# Shaping a minibinder against a C-type lysozyme inhibitor domain

Let's begin with a leucine near the end of our target, a C-type lysozyme inhibitor domain-containing protein. It sits in a loop, a hydrophobic side chain between polar neighbours, facing helices 2 and 3 of an 86-residue minibinder. Every structure and binding effect here is computed rather than measured.

The target: MKKWLLAASLAAICGGAFGAPLHLDDVQTKNRQTRKYTCATGRILHVTYWNTANGQSFALVPVKGKQLLFVNTIAASGAKYQAGSYTWWTKGPRADLYDATAGENAPPVLSDCITLNR

The starting binder: SLIAIEMEKARKELLALLIEVITWLYKNGKMEKEVYESFMDIAGKGPVIEFVVGILQQIVDEMPDEVPEELKERFKAKKARFEALQ

Computed backbone of the complex, before any changes:
């Protein structure tokens, strides 16, 4: 008995019915803008915002020396962007960075960040 | 200490200059009202000198043709004095 070539041809069921491949073109930038924020501690952040062709809004926010991709979510005021436990919450030229792991009433981990609207 | 006194003097002088610059920009239609009001709100909280210098530097870097040359020269001079204290 030298050959177990009974390939599980049932495993050849196309994945196409379960979803198309991710199309990177759907996330291509439409109106990319980078804004410089100066926070209350004097820390400087460069945050890049854009909308995609499929109507999503994103922000790249540096957190702990790494760029994190934040996704826009519905907010009653301003704009909220979420990445893991972090919330980047903008209201006009002002923004704060929150960390949900810091507790419900914890102050922002970065506060009073402000940009010149650029 | 004498250093602490000089640092607080530098902070107050640079904060006064920041208020002068943003007020000029707002009055001359170079700064949106919401941005101006946000800066004035933070200025009223006694911000650390690093914030004040950071905002002034950002204004000069991003709006070089909109800020009067005299104000930019005053910022350069006051920034140099602050840096000499560090």
């Amino acid at each position: 008995m030298k050959k177990w070539l009974l390939a599980a041809s049932l495993a050849a069921i196309c994945g196409g019915a379960f979803g198309a491949p991710l199309h990177l073109d759907d996330v291509q930038t439409k109106n990319r803008q980078t804004r410089k924020y100066t926070c209350a501690t004097g820390r400087i952040l460069h945050v890049t915002y854009w909308n995609t062709a499929n109507g999503q809004s994103f922000a790249l926010v540096p957190v702990k020396g790494k760029q994190l991709l934040f996704v826009n979510t519905i907010a009653a005021s301003g704009a909220k962007y979420q990445a893991g436990s972090y919330t980047w919450w903008t209201k006009g030229p002002r923004a704060d960075l929150y960390d949900a792991t810091a507790g419900e009433n914890a102050p922002p981990v970065l506060s009073d960040c402000i940009t010149l609207n650029r | 200490s004498l250093i602490a006194i000089e640092m607080e003097k530098a902070r107050k002088e640079l904060l006064a200059l920041l208020i002068e610059v943003i007020t000029w920009l707002y009055k001359n239609g170079k700064m949106e009202k919401e941005v101006y009001e946000s800066f004035m709100d933070i200025a009223g909280k006694g911000p650390v000198i690093e914030f004040v210098v950071g905002i002034l530097q950002q204004i000069v870097d991003e709006m070089p043709d909109e800020v009067p040359e005299e104000l930019k020269e005053r910022f350069k001079a006051k920034k140099a004095r602050f840096e000499a204290l560090q």

Each candidate is compared with the parent sequence, our best design so far.

## E62D and M63F

Binder Glu62, in helix 3, rests against target Leu116 and Arg118, while Met63, in the following loop, grazes Arg118. Replacing them with aspartate and phenylalanine is predicted to be deleterious. Phe63 meets Arg118, but Asp62 only brushes target Lys36. Losing the Leu116 contact may matter, though we cannot separate the two replacements.

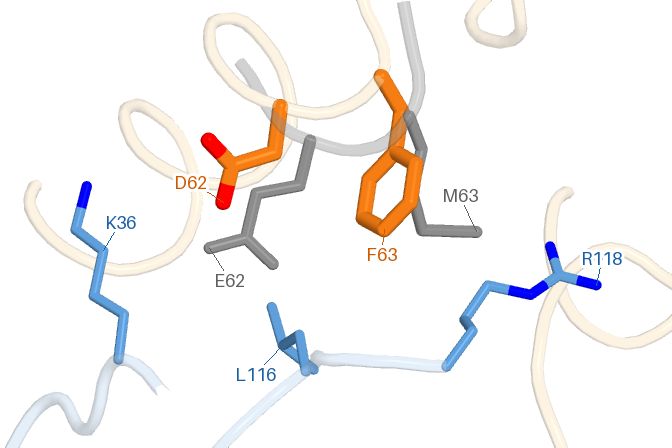
E62D and M63F beside target Lys36, Leu116 and Arg118, with old side chains gray, new ones orange and target residues blue. In every panel, a dashed line is a polar contact in that particular model; the text counts only contacts that most of the models share.

## Q58M

Gln58, in binder helix 3, touches target Lys36 and Leu116 and hydrogen-bonds to Thr38 and the Lys36 backbone. Methionine here is predicted to be advantageous, and joins the parent sequence. It gives up the hydrogen bonds but keeps Leu116, which binder Val35 and Met63 now also reach, while binder Ile42 meets target Arg94. A more hydrophobic surround probably suits that leucine.

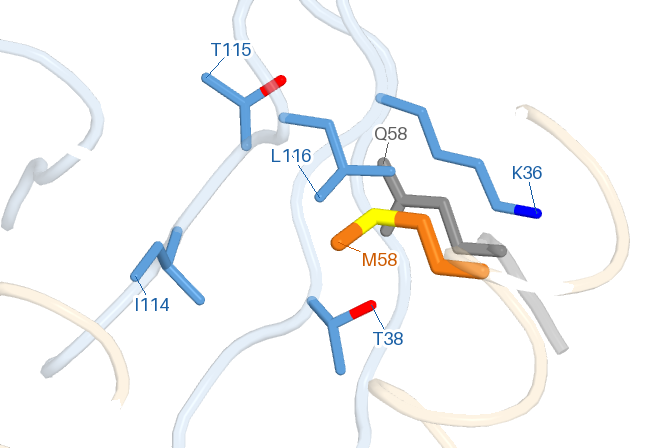
Q58M among target Lys36, Thr38, Ile114 and Leu116.

## I55N

A turn away, binder Ile55 lies against target Thr38. Asparagine is predicted to destabilize the complex severely, and no reliable binding geometry emerges. A polar amide is presumably costly to bury here.

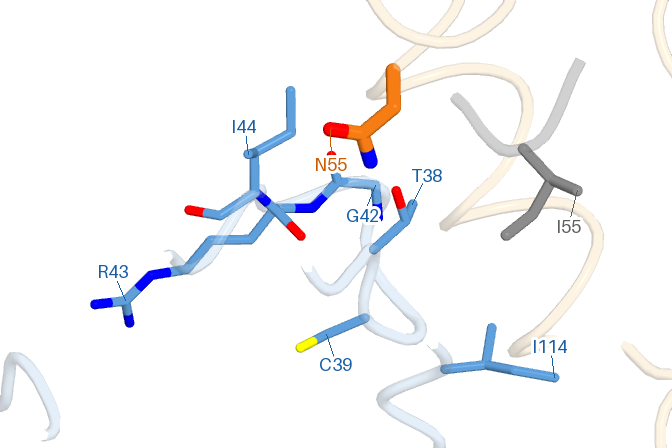
I55N overlaid on the parent's pose, near target Thr38 and Ile114.

## E62R

Back at binder Glu62, which contacts target Leu116, this candidate reverses the charge. The replacement is predicted to be highly damaging, leaving the binder's placement uncertain. Repulsion from target Lys36 and Arg118 is a plausible cause.

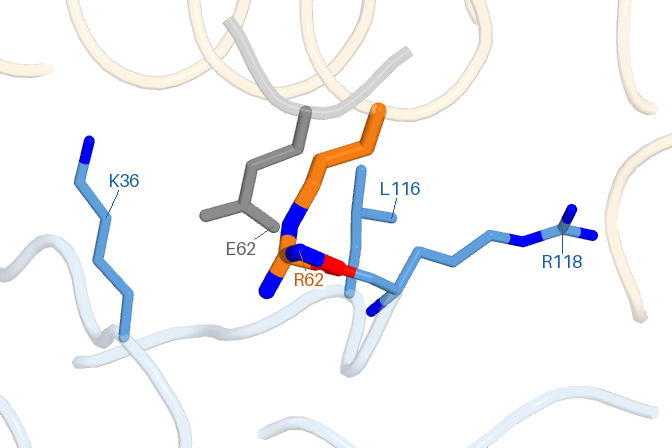
E62R with target Lys36, Leu116 and Arg118.

## F51Y

The ring of Phe51, in binder helix 3, nestles against target Thr38, Cys39, Ala40 and Ile114. Adding a hydroxyl is predicted to stabilize the complex, so we carry Tyr51 forward. It keeps those contacts and hydrogen-bonds to the backbone of target Asp112, the likely source of the gain. Elsewhere, binder Ile55 reaches Ile114, and Ile42 leaves target Arg94.

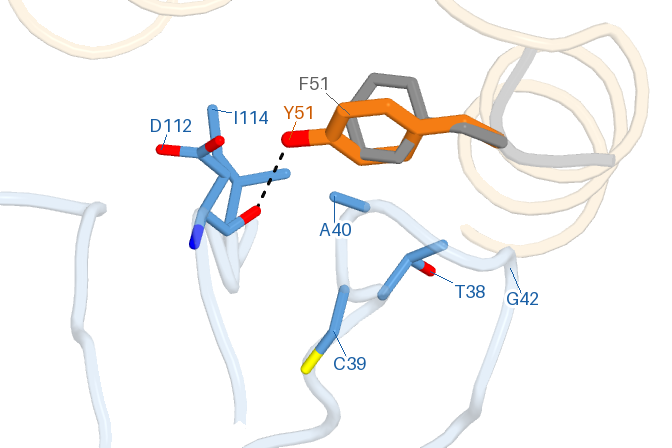
F51Y among target Thr38, Cys39, Ala40, Asp112 and Ile114.

## E32M and E62M

Now two binder glutamates become methionines: Glu32, in a loop skimming target Asn117, and Glu62, against target Leu116. Together they are predicted to be strongly deleterious. With no dependable pose to inspect, we can only suspect that the lost negative charge matters.

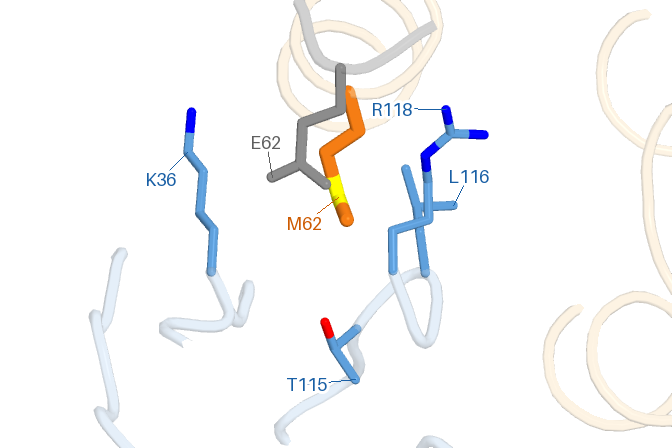
E62M overlaid on the parent's pose, near target Lys36, Leu116 and Arg118.

## F39Y and E62Y

Phe39, in binder helix 2, covers target Ile114 and Leu116, and Glu62 shares that leucine. Tyrosine at both positions is predicted to be very damaging. Tyr39 hydrogen-bonds to the backbone of target Thr115, and Tyr62 forms a backbone hydrogen bond with target Arg118. However, binder Ile59 loses Leu116 and Met63 loses Arg118, so the new bonds may not repay the disturbed packing.

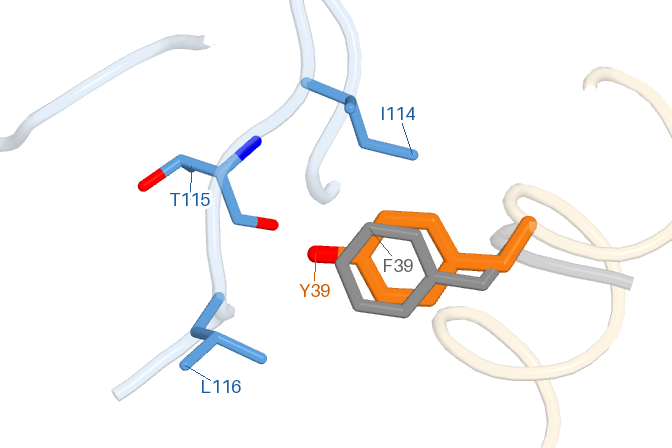
F39Y beside target Ile114, Thr115 and Leu116.

## V35I and I42H

Also in helix 2, Val35 touches target Pro93, Leu116 and Asn117, and Ile42 touches target Ile114. The candidate with isoleucine and histidine, respectively, is predicted to destabilize the complex greatly. Its pose is unresolved. Crowding at 35 or polarity at 42 could be responsible.

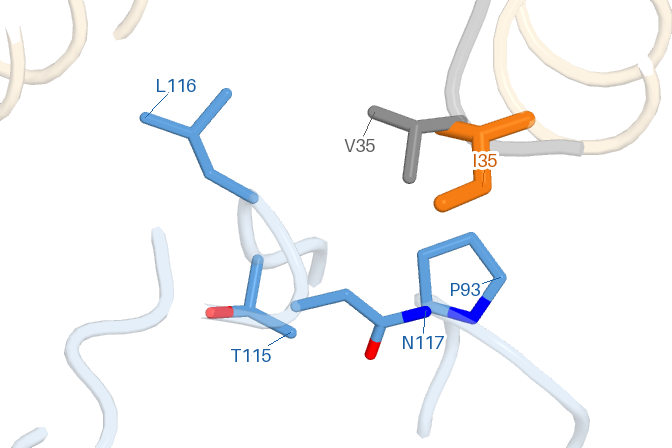
V35I overlaid on the parent's pose, near target Pro93, Leu116 and Asn117.

## G54E and E62R

Gly54, in binder helix 3, lies just within reach of target Thr38. It becomes glutamate, while Glu62, against target Leu116, becomes arginine. This pair is predicted to be severely deleterious, with no trustworthy arrangement of the chains. E62R did much the same alone, so we learn little about position 54.

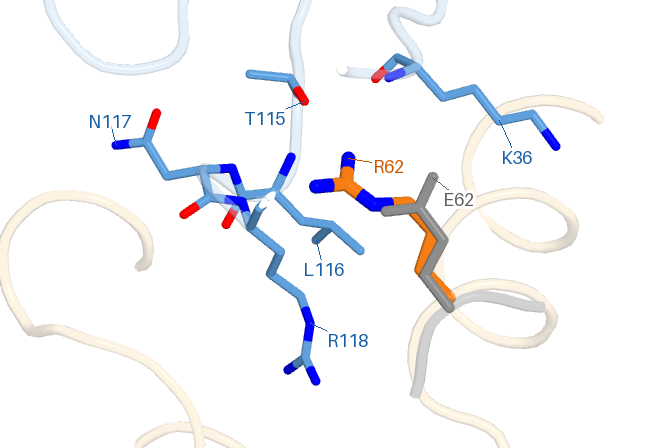
E62R overlaid on the parent's pose, near target Lys36, Leu116 and Arg118.

## E50A

Glu50, in binder helix 3, only brushes target Thr41 and Gly42. What does trimming it to alanine do? It is predicted to be highly damaging. The faint contacts persist, and binder Lys45 gains a salt bridge to target Asp112, so the contacts don't explain this result.

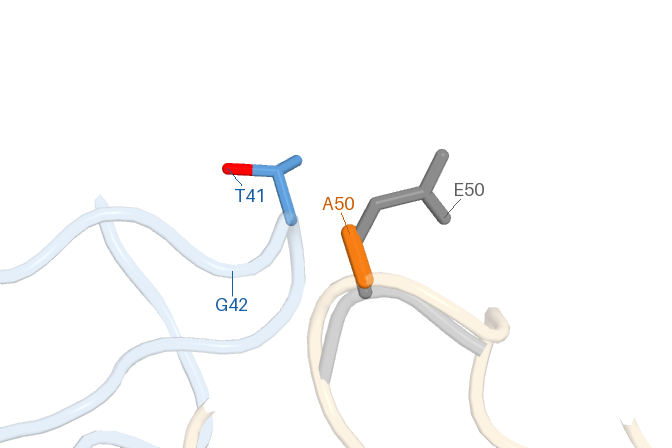
E50A beside target Thr41 and Gly42.

## V35N

We return to binder Val35, set among target Pro93, Leu116 and Asn117. Asparagine is predicted to destabilize the complex sharply, and the binder finds no convincing position. The proline and leucine probably need a nonpolar partner.

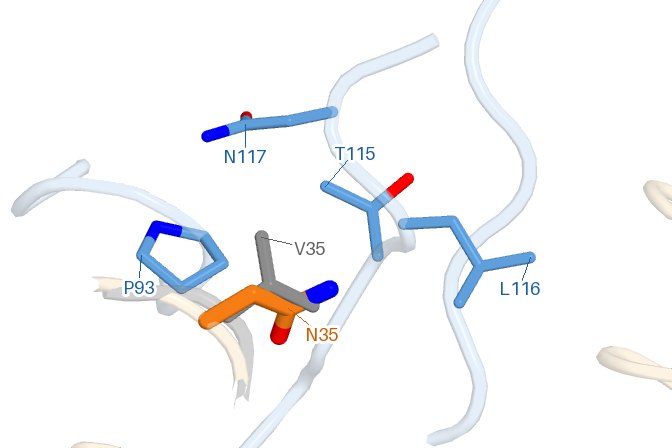
V35N overlaid on the parent's pose, near target Pro93, Leu116 and Asn117.

## I59Y

Ile59, in binder helix 3, leans on target Leu116. A tyrosine in its place is predicted to be strongly deleterious. The docking becomes uncertain, perhaps because the long ring cannot fit.

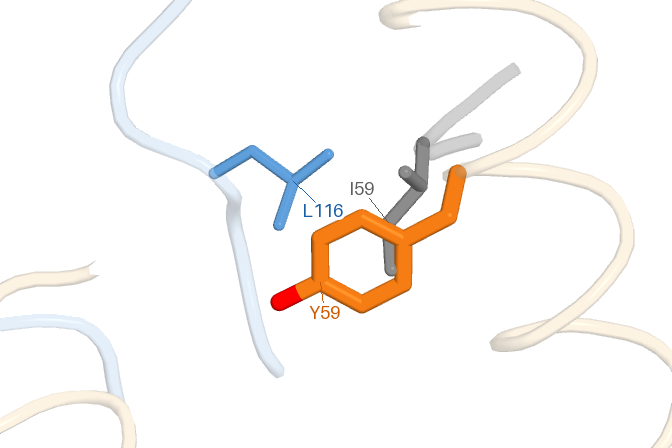
I59Y beside target Leu116.

## E32Q and E50D

Binder Glu32, grazing target Asn117, loses its charge, and binder Glu50, grazing target Thr41 and Gly42, loses a carbon. The combination is predicted to be severely damaging. No credible pose remains, and such light contacts offer no clear explanation.

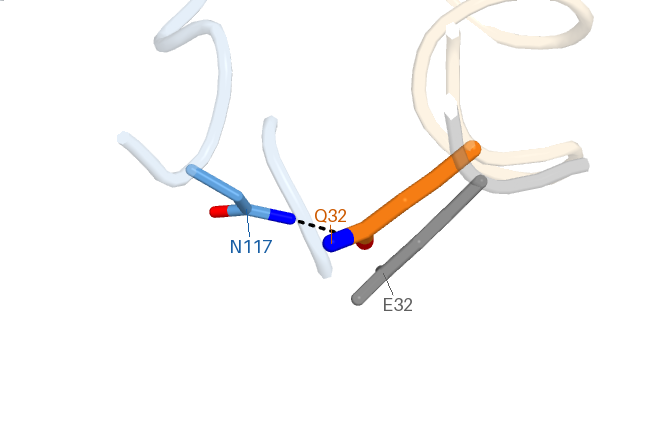
E32Q beside target Asn117.

## S38A and F39L

In binder helix 2, Ser38 meets target Arg94, and Phe39 meets target Ile114 and Leu116. Shrinking them to alanine and leucine is predicted to be beneficial, and both enter the parent sequence. Ala38 keeps Arg94 and adds a backbone hydrogen bond with it, while Leu39 retains only Ile114. Binder Met58 leaves target Thr115 and spreads across Tyr37, Thr38 and Ile114. Smaller side chains may let the helices settle better, though neither replacement can take the credit alone.

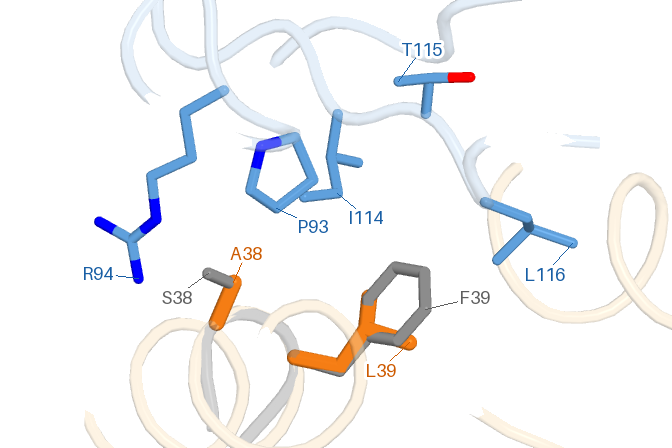
S38A and F39L with target Arg94, Ile114 and Leu116.

## E50Y and V52I

In binder helix 3, Glu50 skims target Thr41 and Gly42, while Val52 has no lasting contact with the target. Tyrosine and isoleucine, respectively, are predicted to be neutral, so the parent sequence stands. Contacts at both positions are unchanged, and binder Glu32 gains a hydrogen bond to target Asn117. In this background, at least, position 50 seems not to require glutamate.

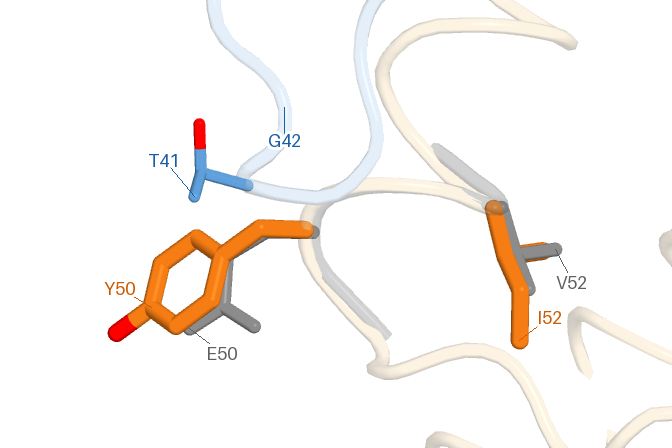
E50Y and V52I with target Thr41 and Gly42.

## A38W

Binder Ala38 sits against target Arg94, with its backbone hydrogen bond. Tryptophan is predicted to be very damaging. The ring reaches target Pro93, Arg94 and Ile114, but the hydrogen bond disappears, binder Asp41 loses its salt bridge to Arg94, and Val35 loses target Asn117. The bulk apparently displaces its neighbours.

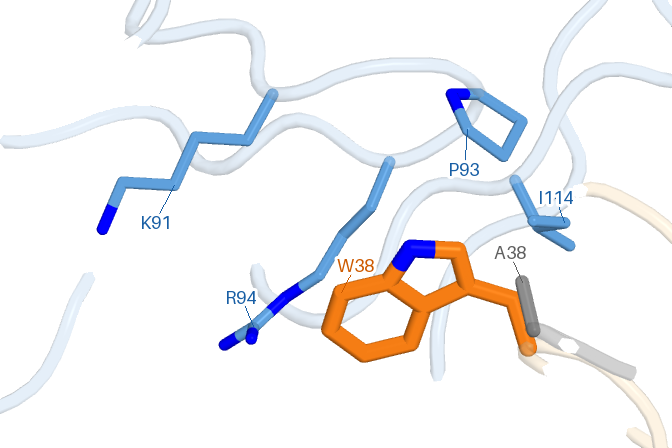
A38W among target Pro93, Arg94 and Ile114.

## A38F

The same alanine, against target Arg94, now becomes phenylalanine. This is predicted to be deleterious, though less so than tryptophan. Phe38 touches target Arg94, Asp112 and Ile114, but the hydrogen bond goes, and binder Val35 loses Leu116 and Asn117. Binder Asp41 loses its packing with Arg94 yet keeps the salt bridge, which may explain the smaller penalty.

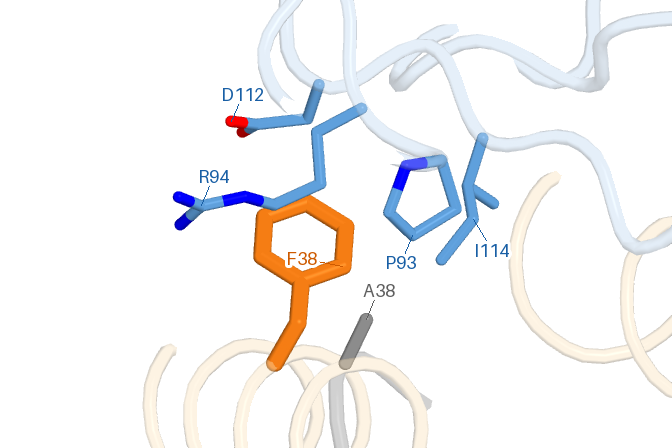
A38F among target Arg94, Asp112 and Ile114.

## What this target wants

The best design carries S38A, F39L, F51Y and Q58M. Together they are predicted to stabilize the complex greatly relative to the start, with a confidently modelled interface.

Its sequence: SLIAIEMEKARKELLALLIEVITWLYKNGKMEKEVYEALMDIAGKGPVIEYVVGILQMIVDEMPDEVPEELKERFKAKKARFEALQ

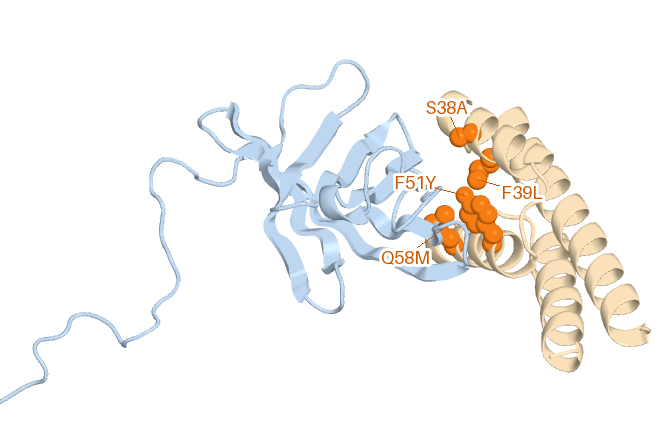
The final complex, with the target pale blue, the binder pale orange and the replaced side chains as orange spheres.

The predictions favor a hydrophobic cover for target Ile114 and Leu116, built from aliphatic side chains: binder Val35, Leu39, Ile42, Ile55, Met58 and Ile59. Beside it, they favor a tyrosine at 51 that bonds to the target backbone, and a small residue at 38. Around the rim, binder Asp41, Asp61 and Glu66 pair with target Arg94, Lys36 and Arg118, respectively.

They disfavor asparagine at 35 or 55, aromatic bulk at 38 or 59, and arginine at 62, where every candidate lacking the glutamate fares worse. They also disfavor alanine at 50, a reminder that a residue in faint contact with the target is not necessarily free to change.